Substitutions in a minibinder against a DUF86 domain-containing protein

The target was a bacterial DUF86 domain-containing protein.

Target sequence: MNERAKALLFDVLESARGIHGWCANRSFHDYEADRQFRRAVEREFEIMGEALNRLAAVDAATASRIPELPRIVGFRNRIIHGYDTLDDATVWGVIEGHLPSLLSQVERLMAQYPQDALGDTPPGPRRT

Starting binder sequence: MSEKEREFEFYARQFKILSKKLRIIVEGEGPDVKLTDEELEAFLETYSAITSLYKALEASGKYPQELVDKTEDVTDALGFYANQLKKLAQ

Structure prediction before any mutation:
Amino acid sequence: MNERAKALLFDVLESARGIHGWCANRSFHDYEADRQFRRAVEREFEIMGEALNRLAAVDAATASRIPELPRIVGFRNRIIHGYDTLDDATVWGVIEGHLPSLLSQVERLMAQYPQDALGDTPPGPRRT
Amino acid sequence: MSEKEREFEFYARQFKILSKKLRIIVEGEGPDVKLTDEELEAFLETYSAITSLYKALEASGKYPQELVDKTEDVTDALGFYANQLKKLAQ
């Protein structure tokens, strides 16, 4: 896995963890009622989907090890294209049905390439 | 309208009918609101059928992307409701 792939996987990990954390403390009703929350979640899916899309271009071998990649990239494309009928239940379905598997697989891949091995990125918050 | 588009429209309509009650159940707005056995059976049939349709559309590569996207969206929404119903059954 090359250095660019490591950075892209880190972006995916950060976005997936962000969404996971927010949704652990919120309900579907909260999501429907709070436009700022909806925008934040959509933005993270855009970041994550873009990172996965770029990963497929720069490291196809690594990208092929992420079964959820096509679904997340496709979902990002729907957000960008501004579908008028993007249902909140669809978003929550992606969060519950695909995000845990994506997060788990990215964590496994990143365990082979620790954050410190990126070399040119200062450590994020939270090492020891 | 293609056969696959007609199939989508049928199950999307079934989803729309079911989602009205499903949303009430998930949001907890009616403390005793539940699916009847018939409604649960209709939900499971719809979810299975739309999932199979999505897989067929994706594998074919021959259908308009809009149809593929719409079908995927319905599949994800039904997946959300399926997960919620499973939690409530526990």

All structures and binding outcomes described here were predicted by computation rather than measured.

The first step changed R to H at position 23, in the binder's first helix, where the arginine formed a salt bridge with target E32. Compared with the starting design, the predicted outcome was a large loss in binding. The variant could not be placed reliably on the target. Histidine is shorter than arginine and mostly uncharged, so it probably could not maintain the bridge. The starting design remained the parent, meaning the best design so far, on which the next substitution was made.

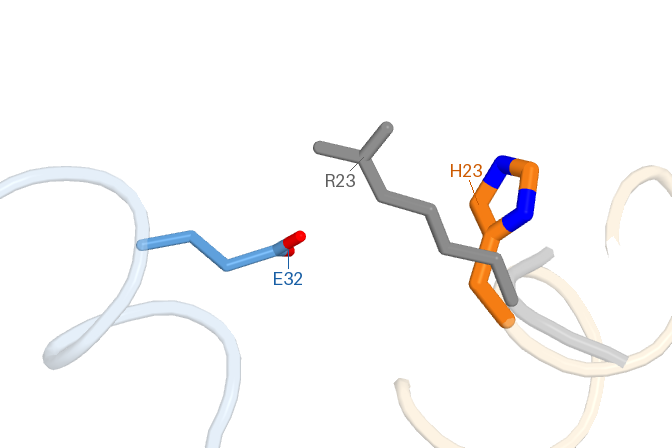
R to H at position 23 is overlaid on the parent's pose near target E32, with the old side chain gray, the new one orange and the target's residues blue. Throughout, dashed lines are the polar contacts of just the one model drawn; the text goes by what most predictions agree on, which may be fewer bonds.

The second step changed D to F at position 73, in the third helix. The aspartate lay against target R78 and T90, with a salt bridge to the former and a backbone hydrogen bond to the latter. Predicted affinity declined steeply from the parent's. No dependable bound structure emerged, but an aromatic ring may have been too bulky and nonpolar for this spot.

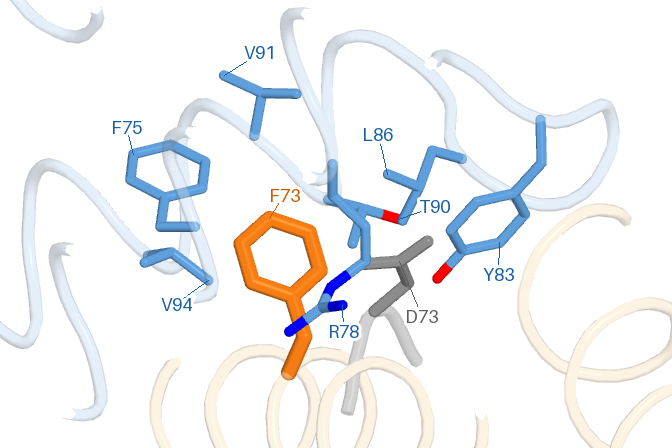
D to F at position 73 is shown with target residues including F75, R78, Y83, L86 and T90.

The next step combined D to F at position 73 with F to N at position 80. On the binder's third helix, D73 met target R78 and T90, while F80 rested against target F28, A89, W92 and E96. The pair was predicted to be strongly destabilizing for binding, and the binder's placement was uncertain. Since the substitution at 73 had been very costly alone, the effect of asparagine at 80 could not be separated out.

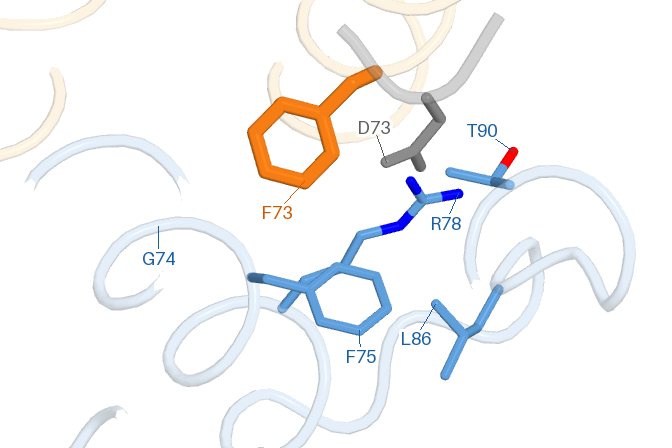
D to F at position 73 is shown in the double variant, with target G74, F75, R78, L86 and T90.

D to W at position 69 replaced a third-helix aspartate that touched target R78. It gave a much worse predicted binder, with no trustworthy picture of the new contacts. A small acidic residue plausibly suited the neighbourhood of a positive arginine better than a large indole ring did.

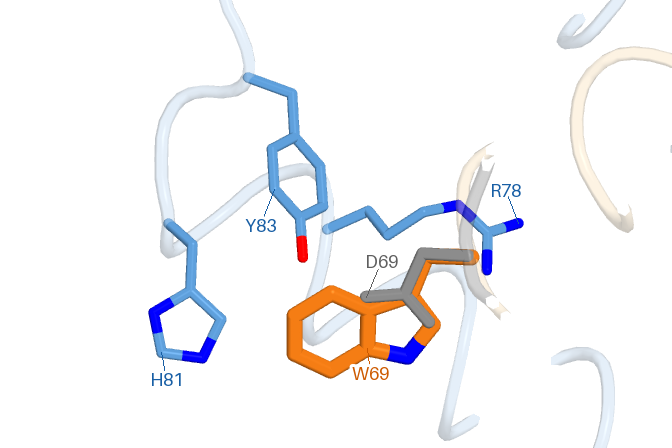
D to W at position 69 is overlaid on the parent's pose, beside target R78, H81 and Y83.

One helical turn along came E to Y at position 72. The glutamate leaned on target R71 and formed salt bridges with both R71 and R78. The computed outcome was a large loss in binding relative to the parent. The geometry of the complex was left unresolved, though the likely cost was the removal of a negative charge from between the target's arginines.

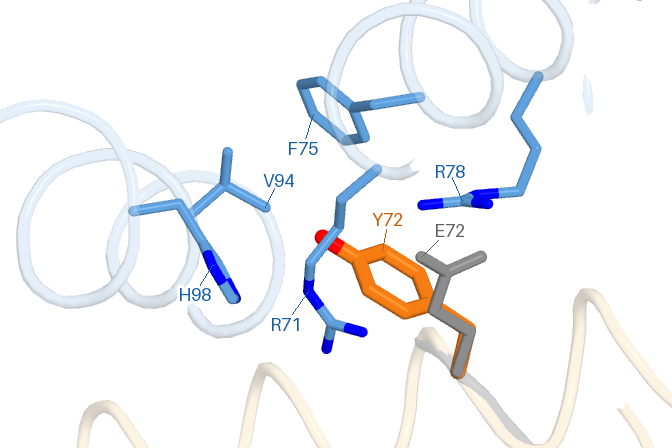
E to Y at position 72 is overlaid on the parent's pose, with target R71, F75, R78, V94 and H98.

N to R at position 83, late in the third helix, replaced an asparagine that hydrogen-bonded to target E96. Modelled affinity fell far below the parent's, and no reliable arrangement was found. Arginine near a glutamate would normally seem favorable, so the contacts did not explain this result.

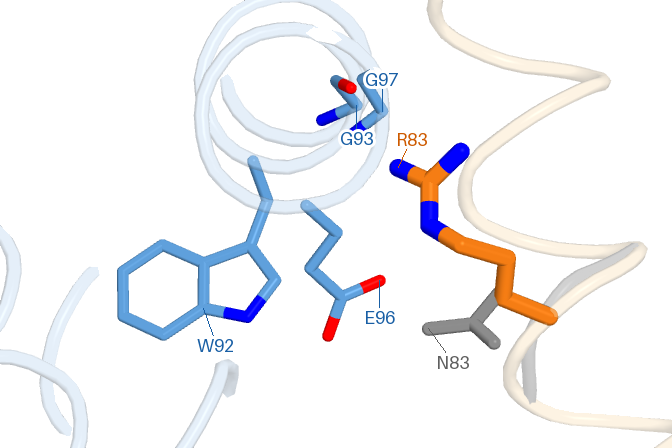
N to R at position 83 is overlaid on the parent's pose, with target W92, G93, E96 and G97.

F to Q at position 80 removed the ring that lay against target F28, A89, W92 and E96, this time as a lone substitution. The prediction was a severe destabilization of binding. Although the variant's contacts could not be established, this largely hydrophobic patch probably needed a broad nonpolar surface, which a flexible amide could not supply.

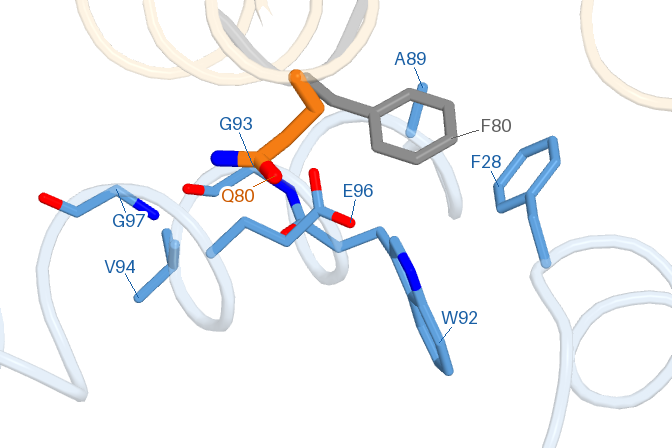
F to Q at position 80 is overlaid on the parent's pose, with target residues including F28, A89, W92 and E96.

D to N at position 73 exchanged the acid that contacted target R78 and T90 for an amide of nearly the same size. The result was a far better predicted binder, which became the parent. Binder N73 hydrogen-bonded to target R78 and T85, nestled against T85, L86 and T90, and kept the backbone hydrogen bond to T90. Binder E66 and K70 now reached target Y83, with K70 also touching T85. In exchange, binder E72 stopped packing against target R71, and binder D76 lost its salt bridge to R71 and its hydrogen bond to target H98.

Unlike aspartate, an asparagine side chain can donate hydrogen bonds as well as accept them, and it is less costly to shield from water. This probably let the helix settle against the target loop around T85, outweighing the lost salt bridges.

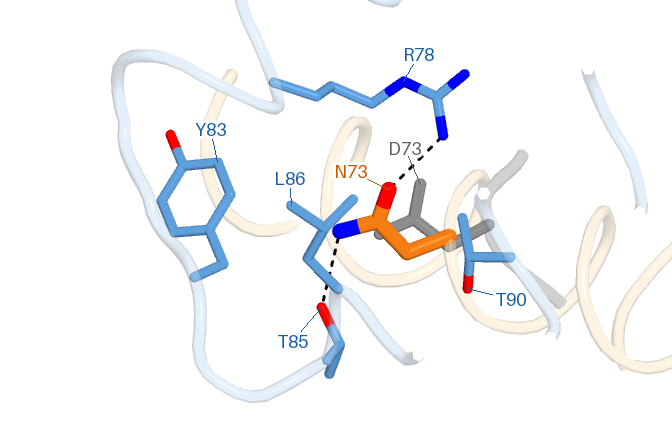
D to N at position 73 is shown with target R78, Y83, T85, L86 and T90.

The following step paired N to W at position 73 with A to I at position 77. The asparagine engaged target R78, T85, L86 and T90, and the alanine, a turn away, touched target A89. Against the new parent, the predicted outcome was a large loss in binding, without a credible bound structure. Both side chains had grown, so crowding was plausible, but this step could not apportion the blame.

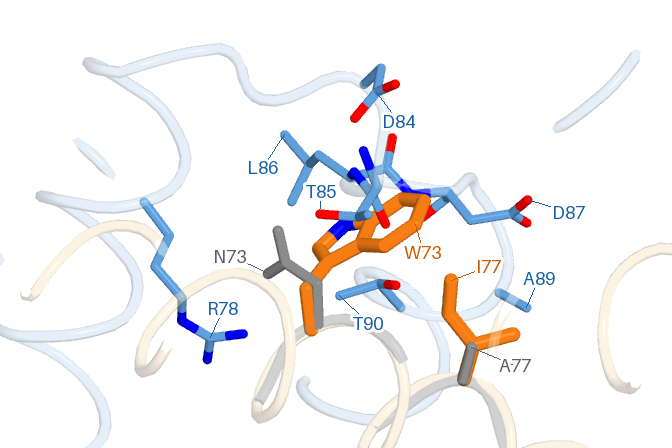
N to W at position 73 and A to I at position 77 are overlaid on the parent's pose, with target residues including R78, T85, A89 and T90.

In the first helix, E to N at position 27 replaced a glutamate that touched target H29 and sat close to the similarly charged target E32. Predicted affinity improved over the parent's, and the substitution was carried forward. The asparagine stayed against H29 and hydrogen-bonded both to its backbone and to E32. An electrostatic repulsion had apparently been turned into a favorable polar contact.

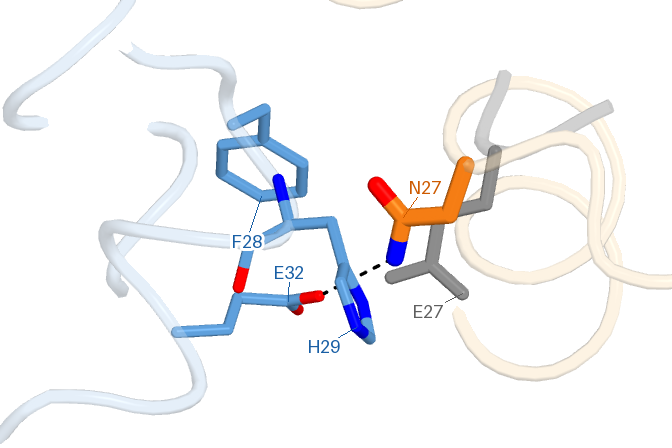
E to N at position 27 is shown with target F28, H29 and E32.

D to Y at position 76, in the middle of the third helix, replaced an aspartate that now formed a salt bridge with target R78 and lay against T90 and V94. It was computed to be strongly destabilizing for binding. The tyrosine hydrogen-bonded to target R71 and touched R71, T90, V94 and H98, while binder N73 gained packing against target R78. The wider contact apparently could not make up for the missing charge pair.

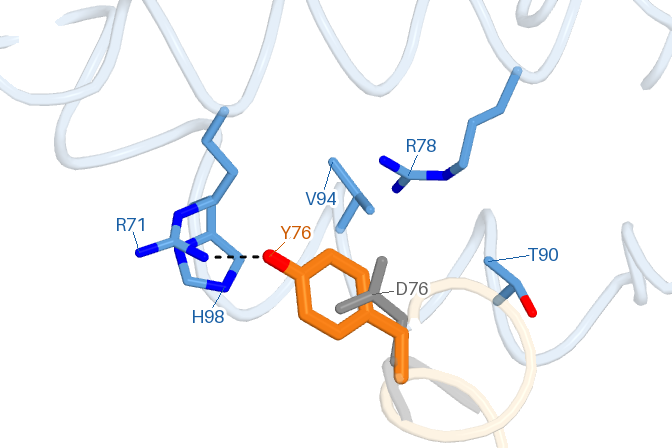
D to Y at position 76 is shown with target R71, R78, T90, V94 and H98.

N to E at position 73 put an acid in place of the amide that hydrogen-bonded to target R78 and T85. This made a much worse predicted binder, whose position on the target was unclear. Together with the earlier aspartate, it suggested that negative charge suited this site poorly despite the nearby arginine. Glutamate's extra length may have added to the difficulty.

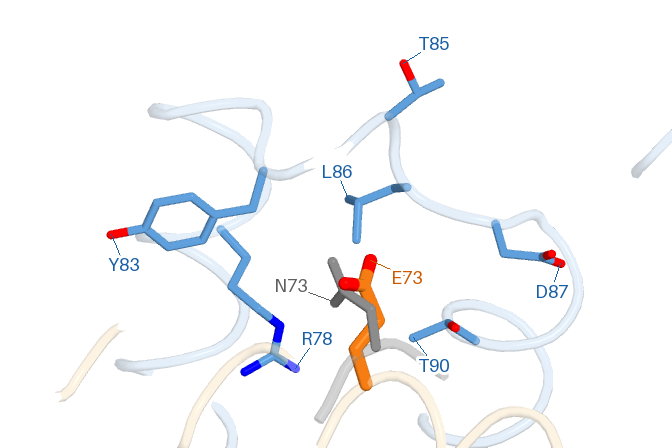
N to E at position 73 is shown with target residues including R78, T85, L86, D87 and T90.

N to L at position 27 replaced the asparagine that bonded to target E32 and the backbone of target H29. The modelled outcome was a loss in binding relative to the parent. Leucine rested against target F28 and H29 but made neither hydrogen bond. The site therefore seemed to prefer a neutral polar group to either an acid or a hydrocarbon.

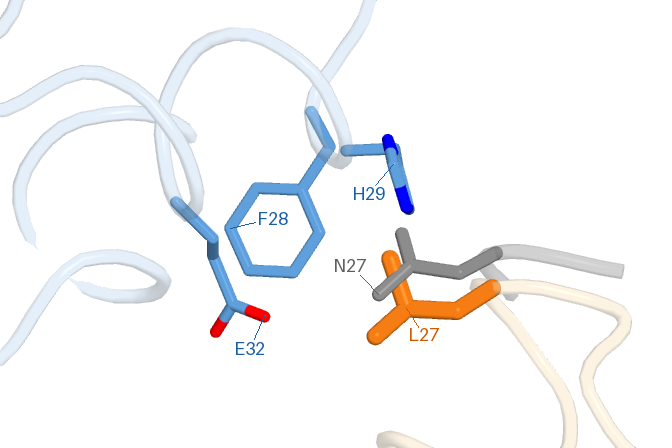
N to L at position 27 is shown with target F28, H29 and E32.

Two first-helix substitutions came together next: F to I at position 15 and R to E at position 23. The phenylalanine only grazed target D87, and the arginine formed its salt bridge with target E32. Expected affinity declined sharply. Binder I15 had no consistent target contact, and binder E23 pressed a negative charge against target E32.

Elsewhere, binder N73 gained packing against target R78, and binder D76 regained its bonds to target R71 and H98. Packing was lost between binder K70 and target Y83, and between binder N73 and V74 and target T85. Charge reversal at 23 was the likelier cause of the decline, in keeping with the histidine result, but neither substitution was tested alone.

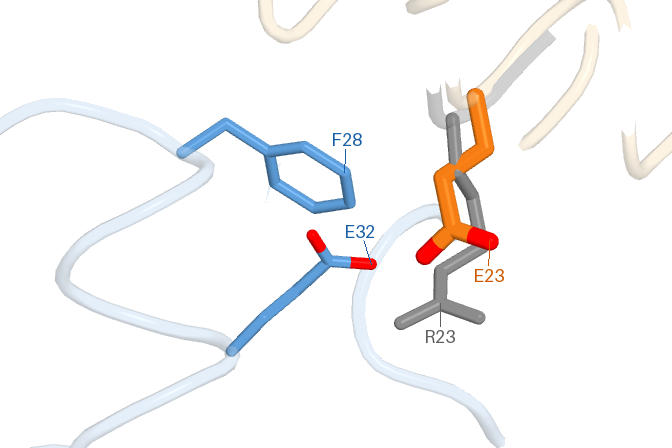
R to E at position 23 is shown with target F28 and E32.

Y to I at position 81 replaced a third-helix tyrosine that leaned on target A89. It was predicted to destabilize binding greatly. The isoleucine made no lasting contact with the target, and the binder shifted position. The longer aromatic side chain may have served as a prop that set how the helix lay.

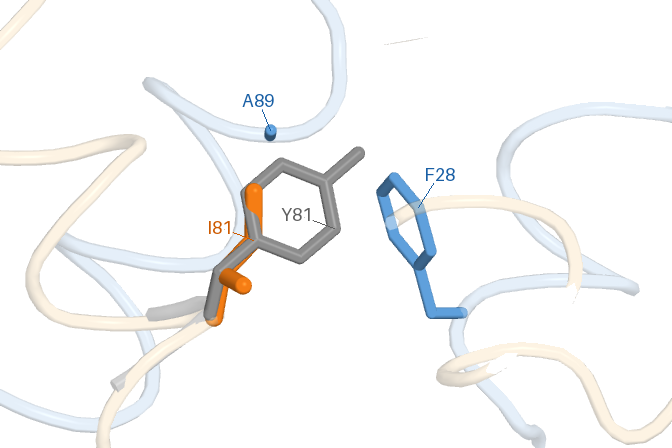
Y to I at position 81 is shown with target F28 and A89.

D to K at position 69 reversed the charge of a residue that by now touched both R78 and Y83 on the target. The variant was a far worse binder in the prediction. Lysine kept those neighbours, but binder K70 lost its contact with Y83. Repulsion from R78 may have contributed, and since tryptophan had also fared badly, the small acidic side chain itself probably mattered.

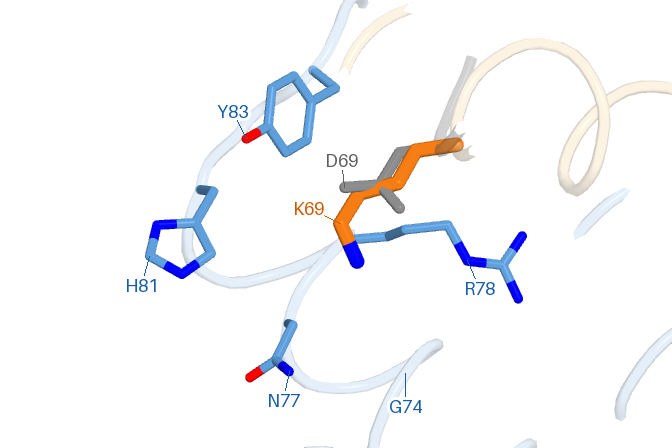
D to K at position 69 is shown with target G74, N77, R78, H81 and Y83.

A to I at position 77 was then made alone, at an alanine lying against target A89 and T90. The predicted outcome was a large loss in binding compared with the parent, and no convincing complex was obtained. The helix probably approached the target so closely here that a methyl group fitted and a branched side chain did not.

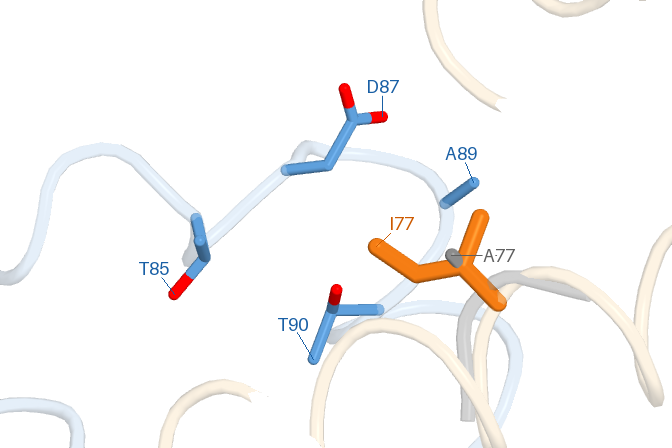
A to I at position 77 is overlaid on the parent's pose, with target T85, D87, A89 and T90.

Another step combined F to Y at position 15, in the first helix, with Y to F at position 54, in the second. The old residues made only glancing contact with target D87 and R71, respectively. Computed affinity improved over the parent's, and both substitutions were kept. Binder Y15 hydrogen-bonded to target D87, binder F54 settled against target R71, and binder E58 gained a salt bridge to that arginine. Binder E72 lost its own bridge to R71, and binder A77 lost contact with target T90. Adding a hydroxyl at one site and removing one at the other may both have helped, but neither could be credited separately.

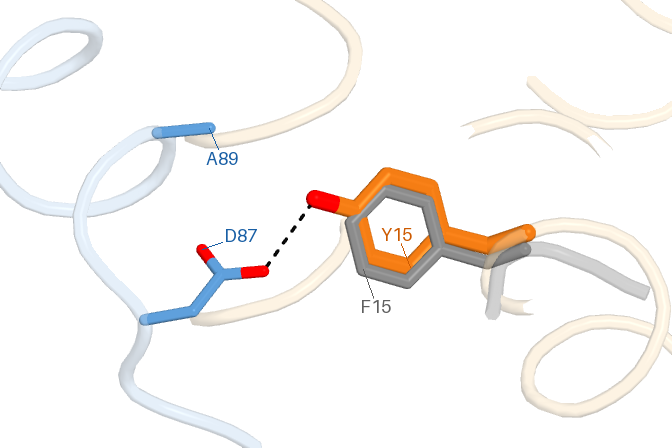
F to Y at position 15 is shown with target D87 and A89.

N to L at position 73 exchanged the amide bonded to target R78 and T85 for a hydrocarbon of similar shape. The change was modelled as strongly destabilizing for binding. Leucine touched target F75, R78, Y83, T85 and L86 and kept the backbone hydrogen bond to T90. Binder D69 and D76 gained salt bridges to target R78 and R71, respectively, and binder F80 reached target G93. However, binder F54 and E58 let go of R71, and binder E72 no longer packed against R78. The new contacts apparently could not replace asparagine's side-chain hydrogen bonds.

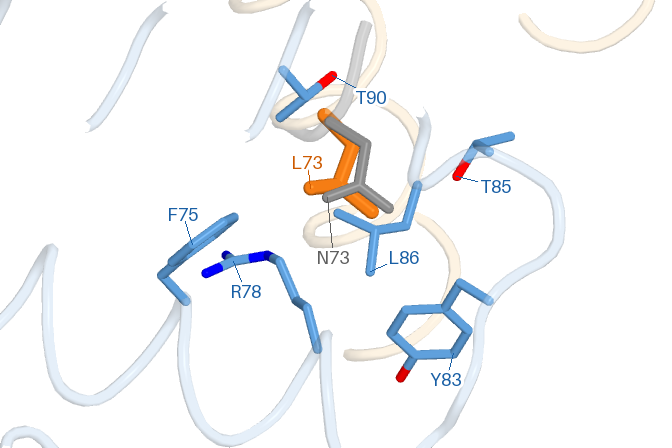
N to L at position 73 is shown with target F75, R78, Y83, T85, L86 and T90.

The best design overall carried D to N at position 73, E to N at position 27, F to Y at position 15 and Y to F at position 54. It was predicted to bind far better than the starting design, and its interface was modelled with confidence.

Best binder sequence: MSEKEREFEFYARQYKILSKKLRIIVNGEGPDVKLTDEELEAFLETYSAITSLFKALEASGKYPQELVDKTENVTDALGFYANQLKKLAQ

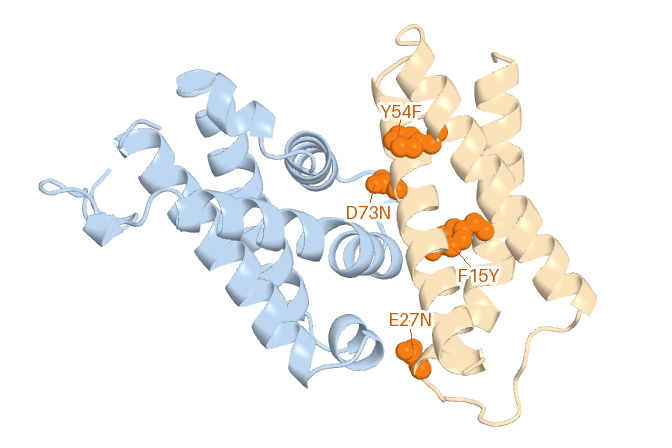
The whole final complex is shown with the target pale blue, the binder pale orange and the side chains that differ from the start as orange spheres.

The predictions favored an interface carried mainly by the binder's third helix. Position 73 did best with asparagine, a small neutral group able to hydrogen-bond to target R78 and T85. Around it, acidic residues were preferred at binder positions 69, 72 and 76, facing target R78. Further along, the favored residues were a small alanine at 77 against target A89, a phenylalanine at 80 against target F28 and W92, a tyrosine at 81 reaching A89, and an asparagine at 83 bonded to target E96.

On the other helices, the predictions favored arginine at 23 and asparagine at 27 to complement target E32. Tyrosine at 15 and phenylalanine at 54 were favored as a pair, facing target D87 and R71. The changes to avoid were acidic or hydrophobic residues at 73, removal of the acids facing R78, negative charge beside E32, added bulk at 77, arginine at 83, and loss of the rings at 80 and 81. Extra contact seldom improved predicted binding when it came at the expense of a well-matched charge or hydrogen bond.